Mutating an antibody Fv against a Propionibacteriaceae flavin reductase

The target was this flavin reductase sequence, possibly one domain of the protein: MTIHDEHPFATPEPDRDPLRRLRGRLAAPVTVWTTGSGAGREGWTVSSMLIADGAAPGASGRPAEVLGLLDEESELVDALRRTGTVSVNLLPAGQEPLAEAFARTMPAPGGPFRMGEWRDTEWGPRLAGVPWLGARVIGEPTYAGWALLVRAAIEQLDVAGAEPAIHLRGQYLDPSVLSKP

The starting Fv was: VH: QVHLVQSGSELKKPGASVKVSCKASGYGFTYGSIKWVRQAPGQGLEWMGWILIGPGMPAYAQGFTGRFVFSLDTSVDTAFLEISSLKTEDTGIYYCATKGPVIRGGGSYYISGLTVWGRGTLVTVSS VL: QSVLTQPPSASGTPGQSVNISCSGSSSNIGVNNVYWYQQLPGTAPKLLIYRDSLRPSGVPDRFSGSKSDTSASLAISGLRSEDEADYYCATRDSSLKGRLFGGGTKLTVL

Co-folded model of the target and the binder:
């Protein structure tokens, strides 16, 4: 069975897929997008996202936006259809088990929200100690390739917290291992 | 409420083709996917694949990459499964299914899993 | 190769309880949510349990799902003759990048 996360018509050898290899060479943020509360909590690791500049939260004008490519088959998309709001949590180096639990590549007994310290917000669960934003979904998602493009207007943010990790060539990098720009 | 209405049963000879339809009603196609599931007589459920509603892009499970074609006509909210060069082992019931909204407390809820199923189309292939 | 293994049959009498197992692996049940479908004779499958243990609206609470490690279980308490059906577990397999159904369990209520 071909799943909807790469190339549904692709060959059985993913390591030979040039598009997948090219995507691995794009440095990406390590984030967990969350929504809902209580038993309705849902979260998923997202590395294909952008922040588009705009008006600060509460200011007049076009708001800043977060954009993400979500798997149509993920429980996150189902939950977002219900809630219309999302938290975006930027993960630091050393949180790889959390990122993998929310990517569904590492088991998390009792569910991935048992890992880390989470506080409910009106946009969804927020991870303690990391940069974060809360946003409201704009309109209906559209397709970009096999993914759903979700746009959300940023309503609140906090840049304080541990330095976010970078994902590159299948590895999580601590910014302290990189040269100054 | 979302309903999936499938076309009626088909009796075919080996080598023929069949096209099964799956029409959404009550809530039109917006985004998501239509899943296709096969059930041979007396056997279990088998994933065939799906088609994305927006771009009409099909994905096939292993074993279904040849004679099976998913397609979509969004102007009439209908998904199609076409099987060419029919074989007797293609005999079975073909279901379409999707994630549909569940109405709760005055609003619509999407839960994970296939909440909406067609009634199935029996395809019988015999000499 | 990943397979979801269910017993081919199960039985009980009205009022009793039964458990239907679903054995998988660390690449499917271990990392992904489990779903259960009920198929009454001559009808399409119906979603019974989602996200391991949650019930859609309209599913009675005598149906419950659980998961431990790489196995899942559907428990049916207070058996009724109308529960006679085939039951399928389902999940995503992250290694195969695909979906799986268990082989199904035919429940007989005597």
């Amino acid at each position: 069975m071909t799943i909807h996360d790469e190339h549904p018509f692709a060959t059985p050898e993913p390591d030979r897929d040039p598009l997948r290899r090219l995507r691995g060479r794009l440095a990406a943020p390590v984030t967990v997008w969350t929504t809902g509360s209580g038993a309705g909590r849902e979260g998923w690791t997202v590395s294909s996202m952008l922040i588009a500049d705009g008006a600060a939260p509460g200011a007049s004008g076009r708001p800043a936006e977060v954009l993400g490519l979500l798997d149509e088959e993920s429980e996150l998309v189902d939950a977002l259809r219900r809630t219309g709001t999302v938290s975006v949590n930027l993960l630091p180096a050393g949180q790889e088990p959390l990122a993998e639990a929310f990517a569904r590549t590492m088991p998390a007994p009792g569910g991935p929200f048992r890992m880390g310290e989470w506080r409910d917000t009106e946009w969804g669960p927020r991870l303690a100690g990391v940069p974060w934003l809360g946003a409201r979904v704009i309109g209906e998602p559209t397709y970009a390739g096999w993914a759903l493009l979700v746009r959300a207007a940023i309503e609140q943010l906090d840049v304080a917290g541990a330095e976010p990790a970078i994902h590159l060539r299948g590895q999580y990098l601590d910014p302290s291992v990189l040269s100054k720009p | 409420q979302v309903h999936l209405v499938q076309s009626g049963s088909e009796l075919k000879k080996p080598g023929a083709s069949v096209k099964v339809s799956c029409k959404a009603s009550g809530y039109g196609f917006t985004y998501g996917s239509i899943k296709w599931v096969r059930q041979a007589p007396g056997q279990g459920l088998e994933w065939m694949g799906w088609i994305l509603i927006g771009p009409g892009m099909p994905a096939y499970a292993q074993g279904f990459t040849g004679r099976f074609v998913f397609s979509l006509d969004t102007s009439v909210d209908t998904a199609f499964l076409e099987i060419s060069s029919l074989k007797t082992e293609d005999t079975g019931i073909y279901y379409c299914a999707t994630k549909g909204p569940v109405i709760r407390g005055g609003g619509s809820y999407y839960i994970s899993g296939l909440t909406v199923w067609g009634r199935g189309t029996l395809v019988t292939v015999s000499s | 190769q990943s397979v979801l293994t269910q017993p081919p049959s199960a039985s009980g009498t009205p009022g009793q309880s039964v458990n239907i197992s679903c054995s998988g692996s660390s690449s499917n049940i271990g990392v992904n949510n489990v779903y259960w479908y009920q198929q009454l004779p001559g009808t399409a499958p119906k979603l019974l349990i989602y996200r391991d243990s949650l019930r859609p609206s309209g599913v009675p609470d005598r149906f419950s799902g659980s998961k431990s490690d790489t196995s899942a279980s559907l428990a049916i308490s207070g058996l009724r003759s109308e529960d006679e059906a085939d039951y399928y577990c389902a999940t995503r397999d992250s290694s195969l990048k695909g979906r799986l159904f268990g082989g199904g369990t035919k429940l007989t209520v005597l």

Antibody residues are marked HC (heavy chain) or LC (light chain), and unmarked residues are the target's. Numbering runs sequentially along each chain. All structures and binding effects here were predicted by computation, and none was measured.

The site centred on an acidic stretch, with Glu72 and Glu73 in a loop and Glu75 and Asp78 in a helix, followed by Arg81 and Arg82. In the starting model, the heavy chain also covered Tyr143 and Trp146, while the light chain reached Glu42 and the loop from Arg104 to Pro107. Each mutant was made from, and compared with, the working design, meaning the best so far.

The first mutant, LC p.Leu54Glu in CDR-L2, ranked higher and became the working design. Neither side chain held a steady contact with the target. Elsewhere, HC Ser112 settled against Asp78, but the contacts did not clearly explain the gain.

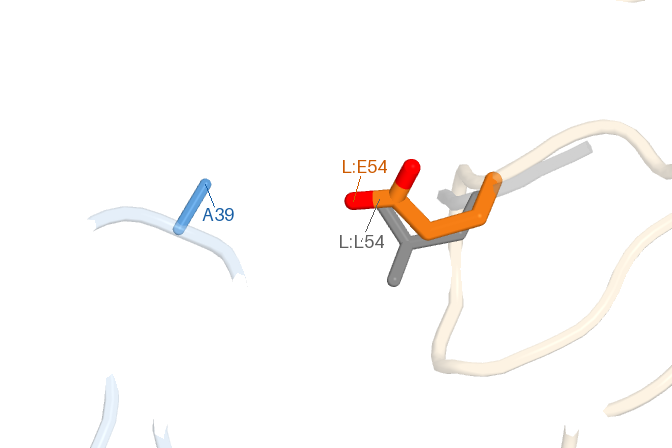
LC p.Leu54Glu and target Ala39, with the old side chain in gray, the new one in orange and the target in blue. In every panel, a dashed line is a polar contact in that particular model; the discussion ignores those that don't recur across predictions.

With HC p.Ala59Gln/p.Lys99His, predicted affinity fell sharply. HC Ala59 in CDR-H2 had rested against Trp146, and HC Lys99 in CDR-H3 had formed a salt bridge with Asp78. The mutant could not be placed reliably on the target. Histidine is shorter than lysine and mostly neutral, so a lost salt bridge was a plausible cause, though the glutamine may have contributed.

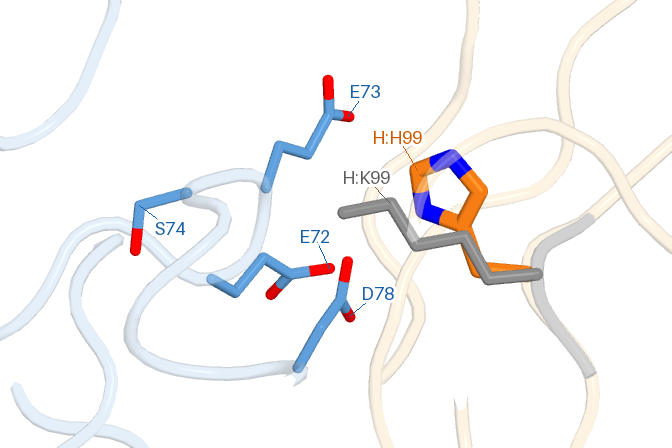
HC p.Lys99His with target Glu72, Glu73, Ser74 and Asp78.

HC p.Ser33Thr/p.Pro55Ile ranked lower. HC Ser33 in CDR-H1 had hydrogen-bonded to Glu72 and Glu73, and threonine kept only the bond to Glu73. In CDR-H2, isoleucine lay against Tyr143 as proline had. Threonine's extra methyl may have disturbed a close polar fit, but the pair did not separate the two effects.

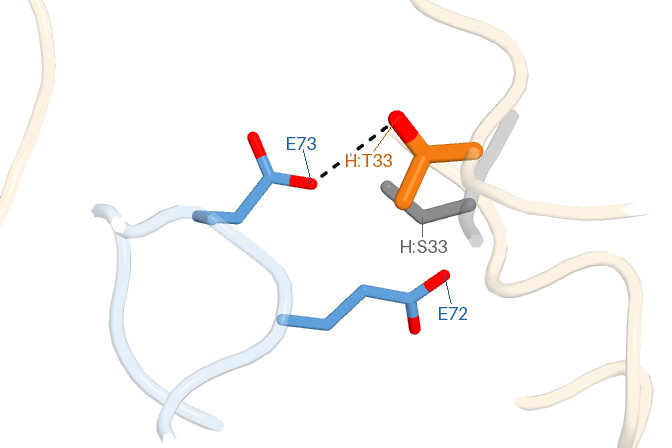
HC p.Ser33Thr with target Glu72 and Glu73.

HC p.Ala59Thr left predicted affinity about level and was not kept. Threonine gave up alanine's contact with Trp146, and the pose shifted. HC Pro55 picked up Trp146 and HC Tyr31 gained a hydrogen bond to Glu140, while HC Leu52 traded Tyr143 for Glu72 and HC Tyr110 left Asp78. Gains and losses may have cancelled.

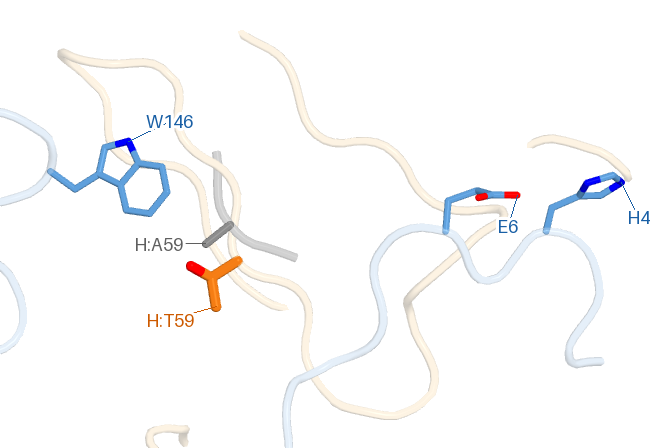
HC p.Ala59Thr with target His4, Glu6 and Trp146.

LC p.Asn33Gly in CDR-L1 ranked far lower. Asparagine had hydrogen-bonded to Glu75, which glycine hardly reached. The Fv shifted and, despite some new contacts, lost the hydrogen bond from HC Ser33 to Glu72 and some packing against Tyr143 and Trp146. A side chain here probably helped hold the whole Fv in register.

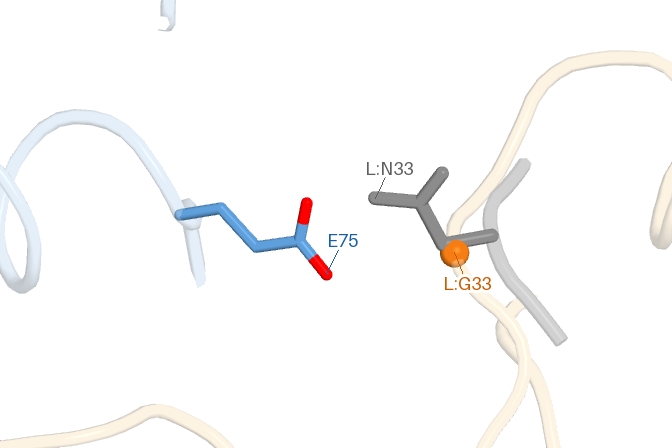
LC p.Asn33Gly with target Glu75.

For HC p.Met57Arg/p.Ile111Thr, predicted affinity rose, and both mutations were carried forward. In CDR-H2, arginine kept methionine's contact with Trp146 but not with Gly145. In CDR-H3, threonine grazed Glu75 and Asp78, where isoleucine had made no lasting contact. HC Lys99 gained a salt bridge to Glu72 and HC Ser112 a backbone hydrogen bond to Asp78, although LC Arg92 lost its bridge to Asp71. Arginine can stack on an indole ring, and threonine suits polar surroundings, so either could have helped.

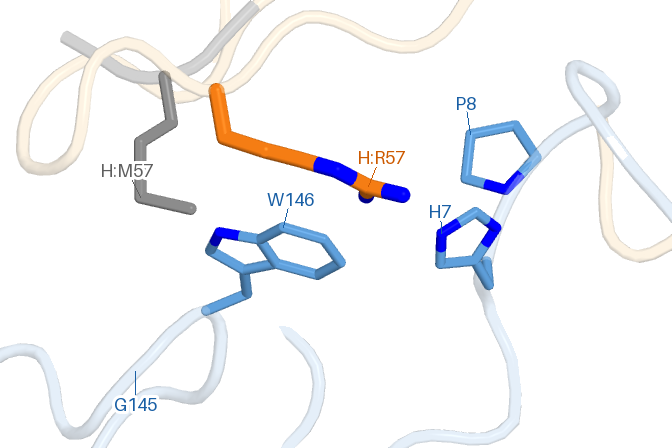
HC p.Met57Arg with target His7, Pro8, Gly145 and Trp146.

HC p.Leu52Arg, also in CDR-H2, ranked far lower. Leucine had nestled among Glu72, Tyr143 and Trp146. Arginine lost Tyr143, and Glu72 lost its hydrogen bond from HC Ser33 and its salt bridge with HC Lys35. Even beside an acid, a long cation apparently disrupted more than it added.

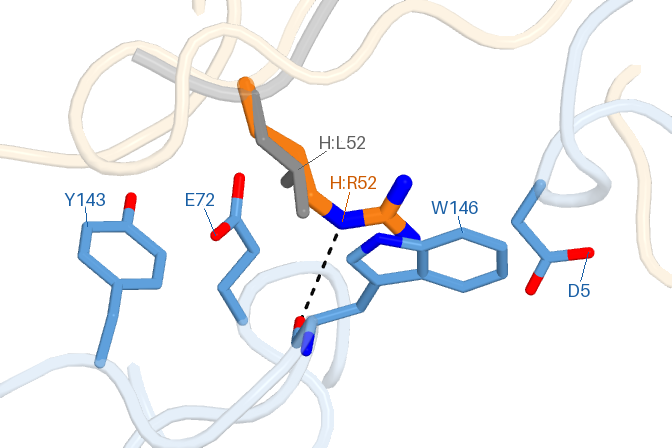
HC p.Leu52Arg with target Asp5, Glu72, Tyr143 and Trp146.

HC p.Gly107Lys/LC p.Asn33Tyr ranked higher and became the working design. LC Asn33 had touched and hydrogen-bonded to Glu75. Tyrosine lay against both Glu75 and Glu42 and hydrogen-bonded to Glu42 instead. HC position 107 in CDR-H3 had no stable contact before or after. Tyrosine's longer reach was the visible change, but extra positive charge near an acidic site may also have counted.

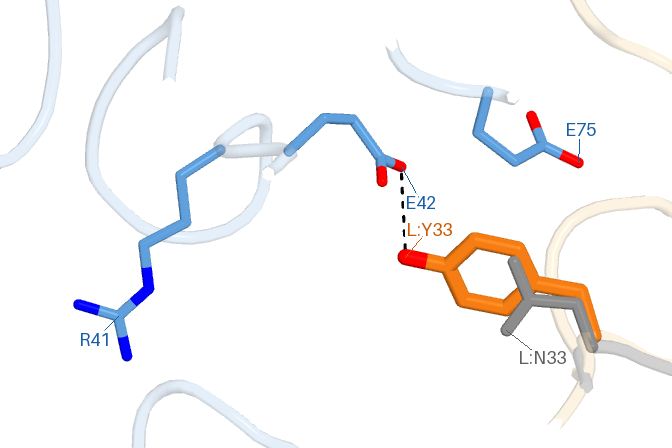
LC p.Asn33Tyr with target Arg41, Glu42 and Glu75.

With HC p.Ser33Tyr, predicted affinity fell. The ring pressed against Glu72 in place of serine's hydrogen bond, and HC Lys35 and HC Lys99 lost their salt bridges to that glutamate. HC Gly32 gained a backbone bond to it, evidently too little to compensate. The bulk probably crowded the polar network.

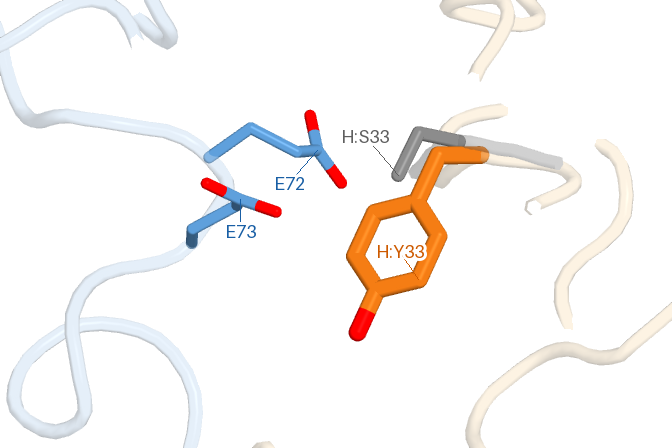
HC p.Ser33Tyr with target Glu72 and Glu73.

HC p.Gly32Pro/p.Ser112Arg ranked far lower, and the model gave no trustworthy binding arrangement. HC Gly32 in CDR-H1 had made a backbone hydrogen bond to Tyr143, and HC Ser112 in CDR-H3 had bonded to Glu75 and Asp78. Proline restricts the backbone and lacks an amide hydrogen, while arginine needs much more room than serine. Either might have spoiled the fit.

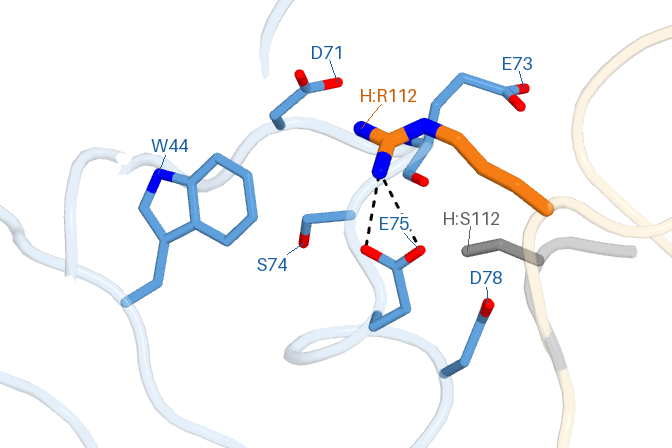
HC p.Ser112Arg with target Trp44, Asp71, Glu73, Ser74, Glu75 and Asp78.

HC p.Tyr109Pro in CDR-H3 ranked about the same, so the working design stood. Tyrosine had leaned on Arg82, which proline only brushed. Among other adjustments, HC Ser33 gained a hydrogen bond to Glu73 and HC Lys99 lost its bridge to Glu72. The Arg82 contact seemed to matter little.

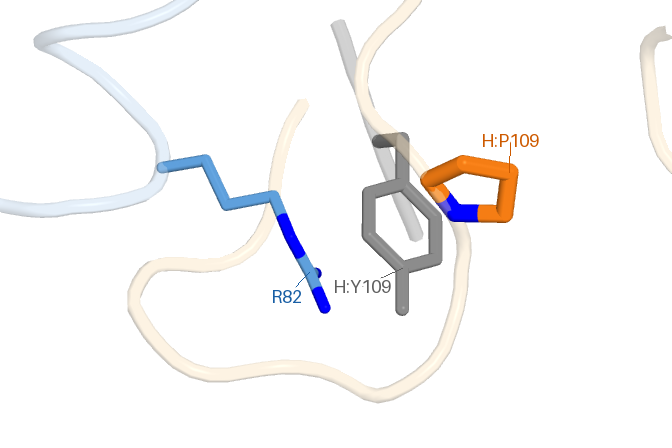
HC p.Tyr109Pro with target Arg82.

With HC p.Ser33Pro/LC p.Arg92Pro, predicted affinity fell steeply. HC Pro33 sat against Glu72 and Glu73 without serine's hydrogen bond, and LC Pro92 in CDR-L3 lost arginine's faint contacts with Trp44 and Glu73. The pose moved, giving CDR-H3 new hydrogen bonds but costing CDR-H1 contacts with Glu140, Pro141 and Tyr143. The missing hydroxyl or strain from either proline could have been responsible.

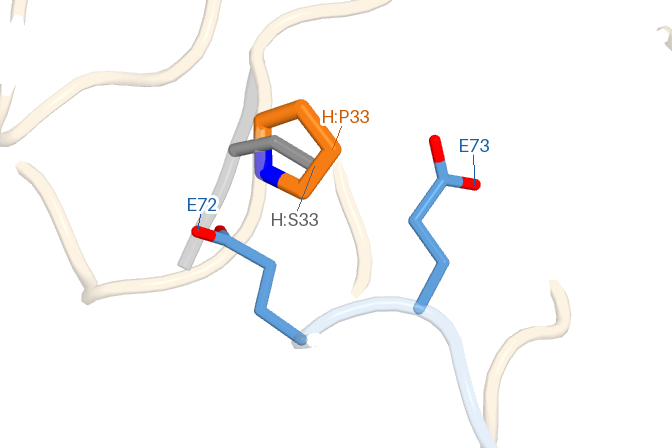
HC p.Ser33Pro with target Glu72 and Glu73.

LC p.Tyr33Asn/p.Arg92Trp ranked lower. The restored asparagine only skimmed Glu42 and Glu75, losing tyrosine's hydrogen bond and packing, while tryptophan lay more firmly against Glu73 than arginine had. This was consistent with a useful role for LC Tyr33, although the tryptophan may have carried its own cost.

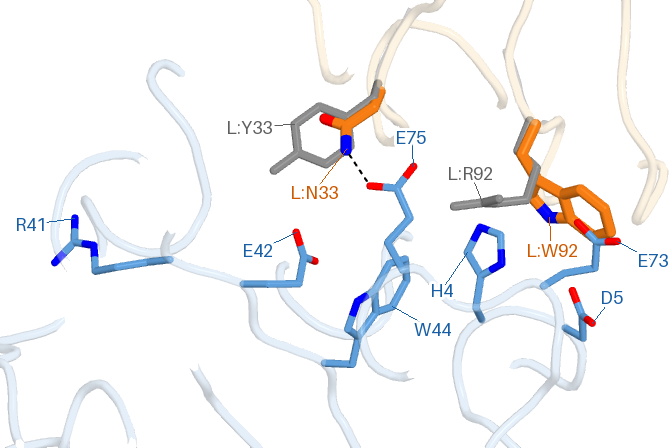
LC p.Tyr33Asn/p.Arg92Trp with target residues including Glu42, Trp44, Glu73 and Glu75.

For LC p.Arg51Ile/p.Leu96Phe, predicted affinity fell. LC Arg51 in CDR-L2 had formed a salt bridge with Glu42 and hydrogen bonds to the backbone of Ala39 and Arg41, none of which isoleucine could supply. In CDR-L3, phenylalanine met His7, where leucine had lightly touched Pro8 and Phe9. Losing the arginine was the likelier cause, though it was not tested alone.

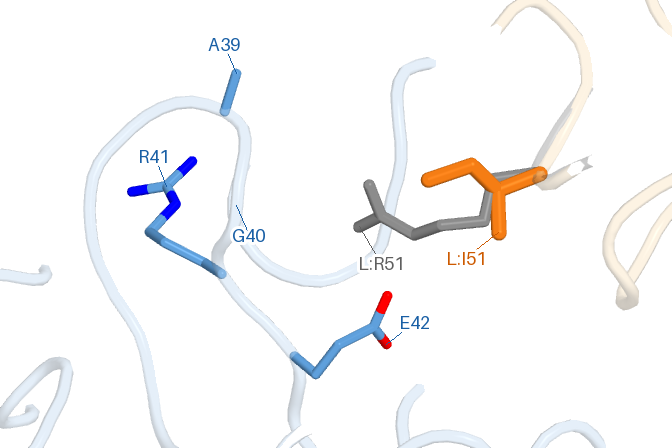
LC p.Arg51Ile with target Ala39, Gly40, Arg41 and Glu42.

The best design overall was the eighth mutant, which ranked far higher than the start and had a confidently predicted interface. It carried HC p.Met57Arg/p.Gly107Lys/p.Ile111Thr and LC p.Asn33Tyr/p.Leu54Glu.

Its sequence was: VH: QVHLVQSGSELKKPGASVKVSCKASGYGFTYGSIKWVRQAPGQGLEWMGWILIGPGRPAYAQGFTGRFVFSLDTSVDTAFLEISSLKTEDTGIYYCATKGPVIRGGKSYYTSGLTVWGRGTLVTVSS VL: QSVLTQPPSASGTPGQSVNISCSGSSSNIGVNYVYWYQQLPGTAPKLLIYRDSERPSGVPDRFSGSKSDTSASLAISGLRSEDEADYYCATRDSSLKGRLFGGGTKLTVL

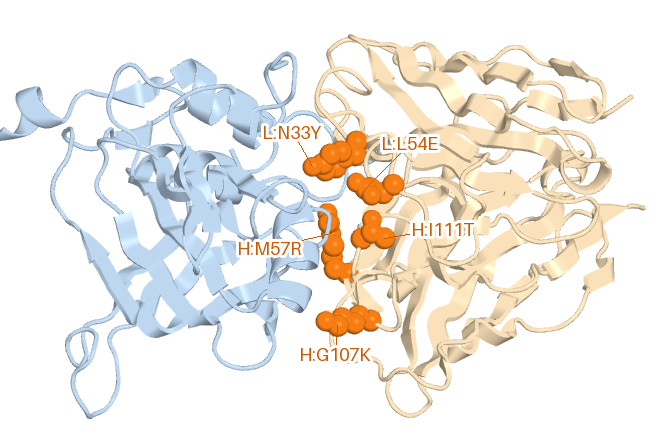
The final complex, with the target in pale blue, the Fv in pale orange and side chains that differ from the start as orange spheres.

Overall, the predictions favored well-placed cations and hydrogen-bond donors around the acidic stretch: HC Lys35, HC Lys99 and LC Arg99 for salt bridges, small hydroxyls at HC Ser33 and HC Ser112, and LC Tyr35 facing Glu75. Around Glu42 they favored LC Arg51 and the reach of LC Tyr33. The aromatic patch at Tyr143 and Trp146 was covered by HC Tyr31, the backbone of HC Gly32, nonpolar HC Leu52 and HC Pro55, and the long side chain of HC Arg57. HC positions 59 and 109 tolerated threonine and proline, respectively.

The predictions disfavored bulk at HC 33, glycine at LC 33 and arginine at HC 52. Paired mutations also argued, less directly, against proline in CDR-H1 and against replacing HC Lys99, HC Ser112 or LC Arg51. Added positive charge appeared to suit this acidic site only where it left the existing polar network intact.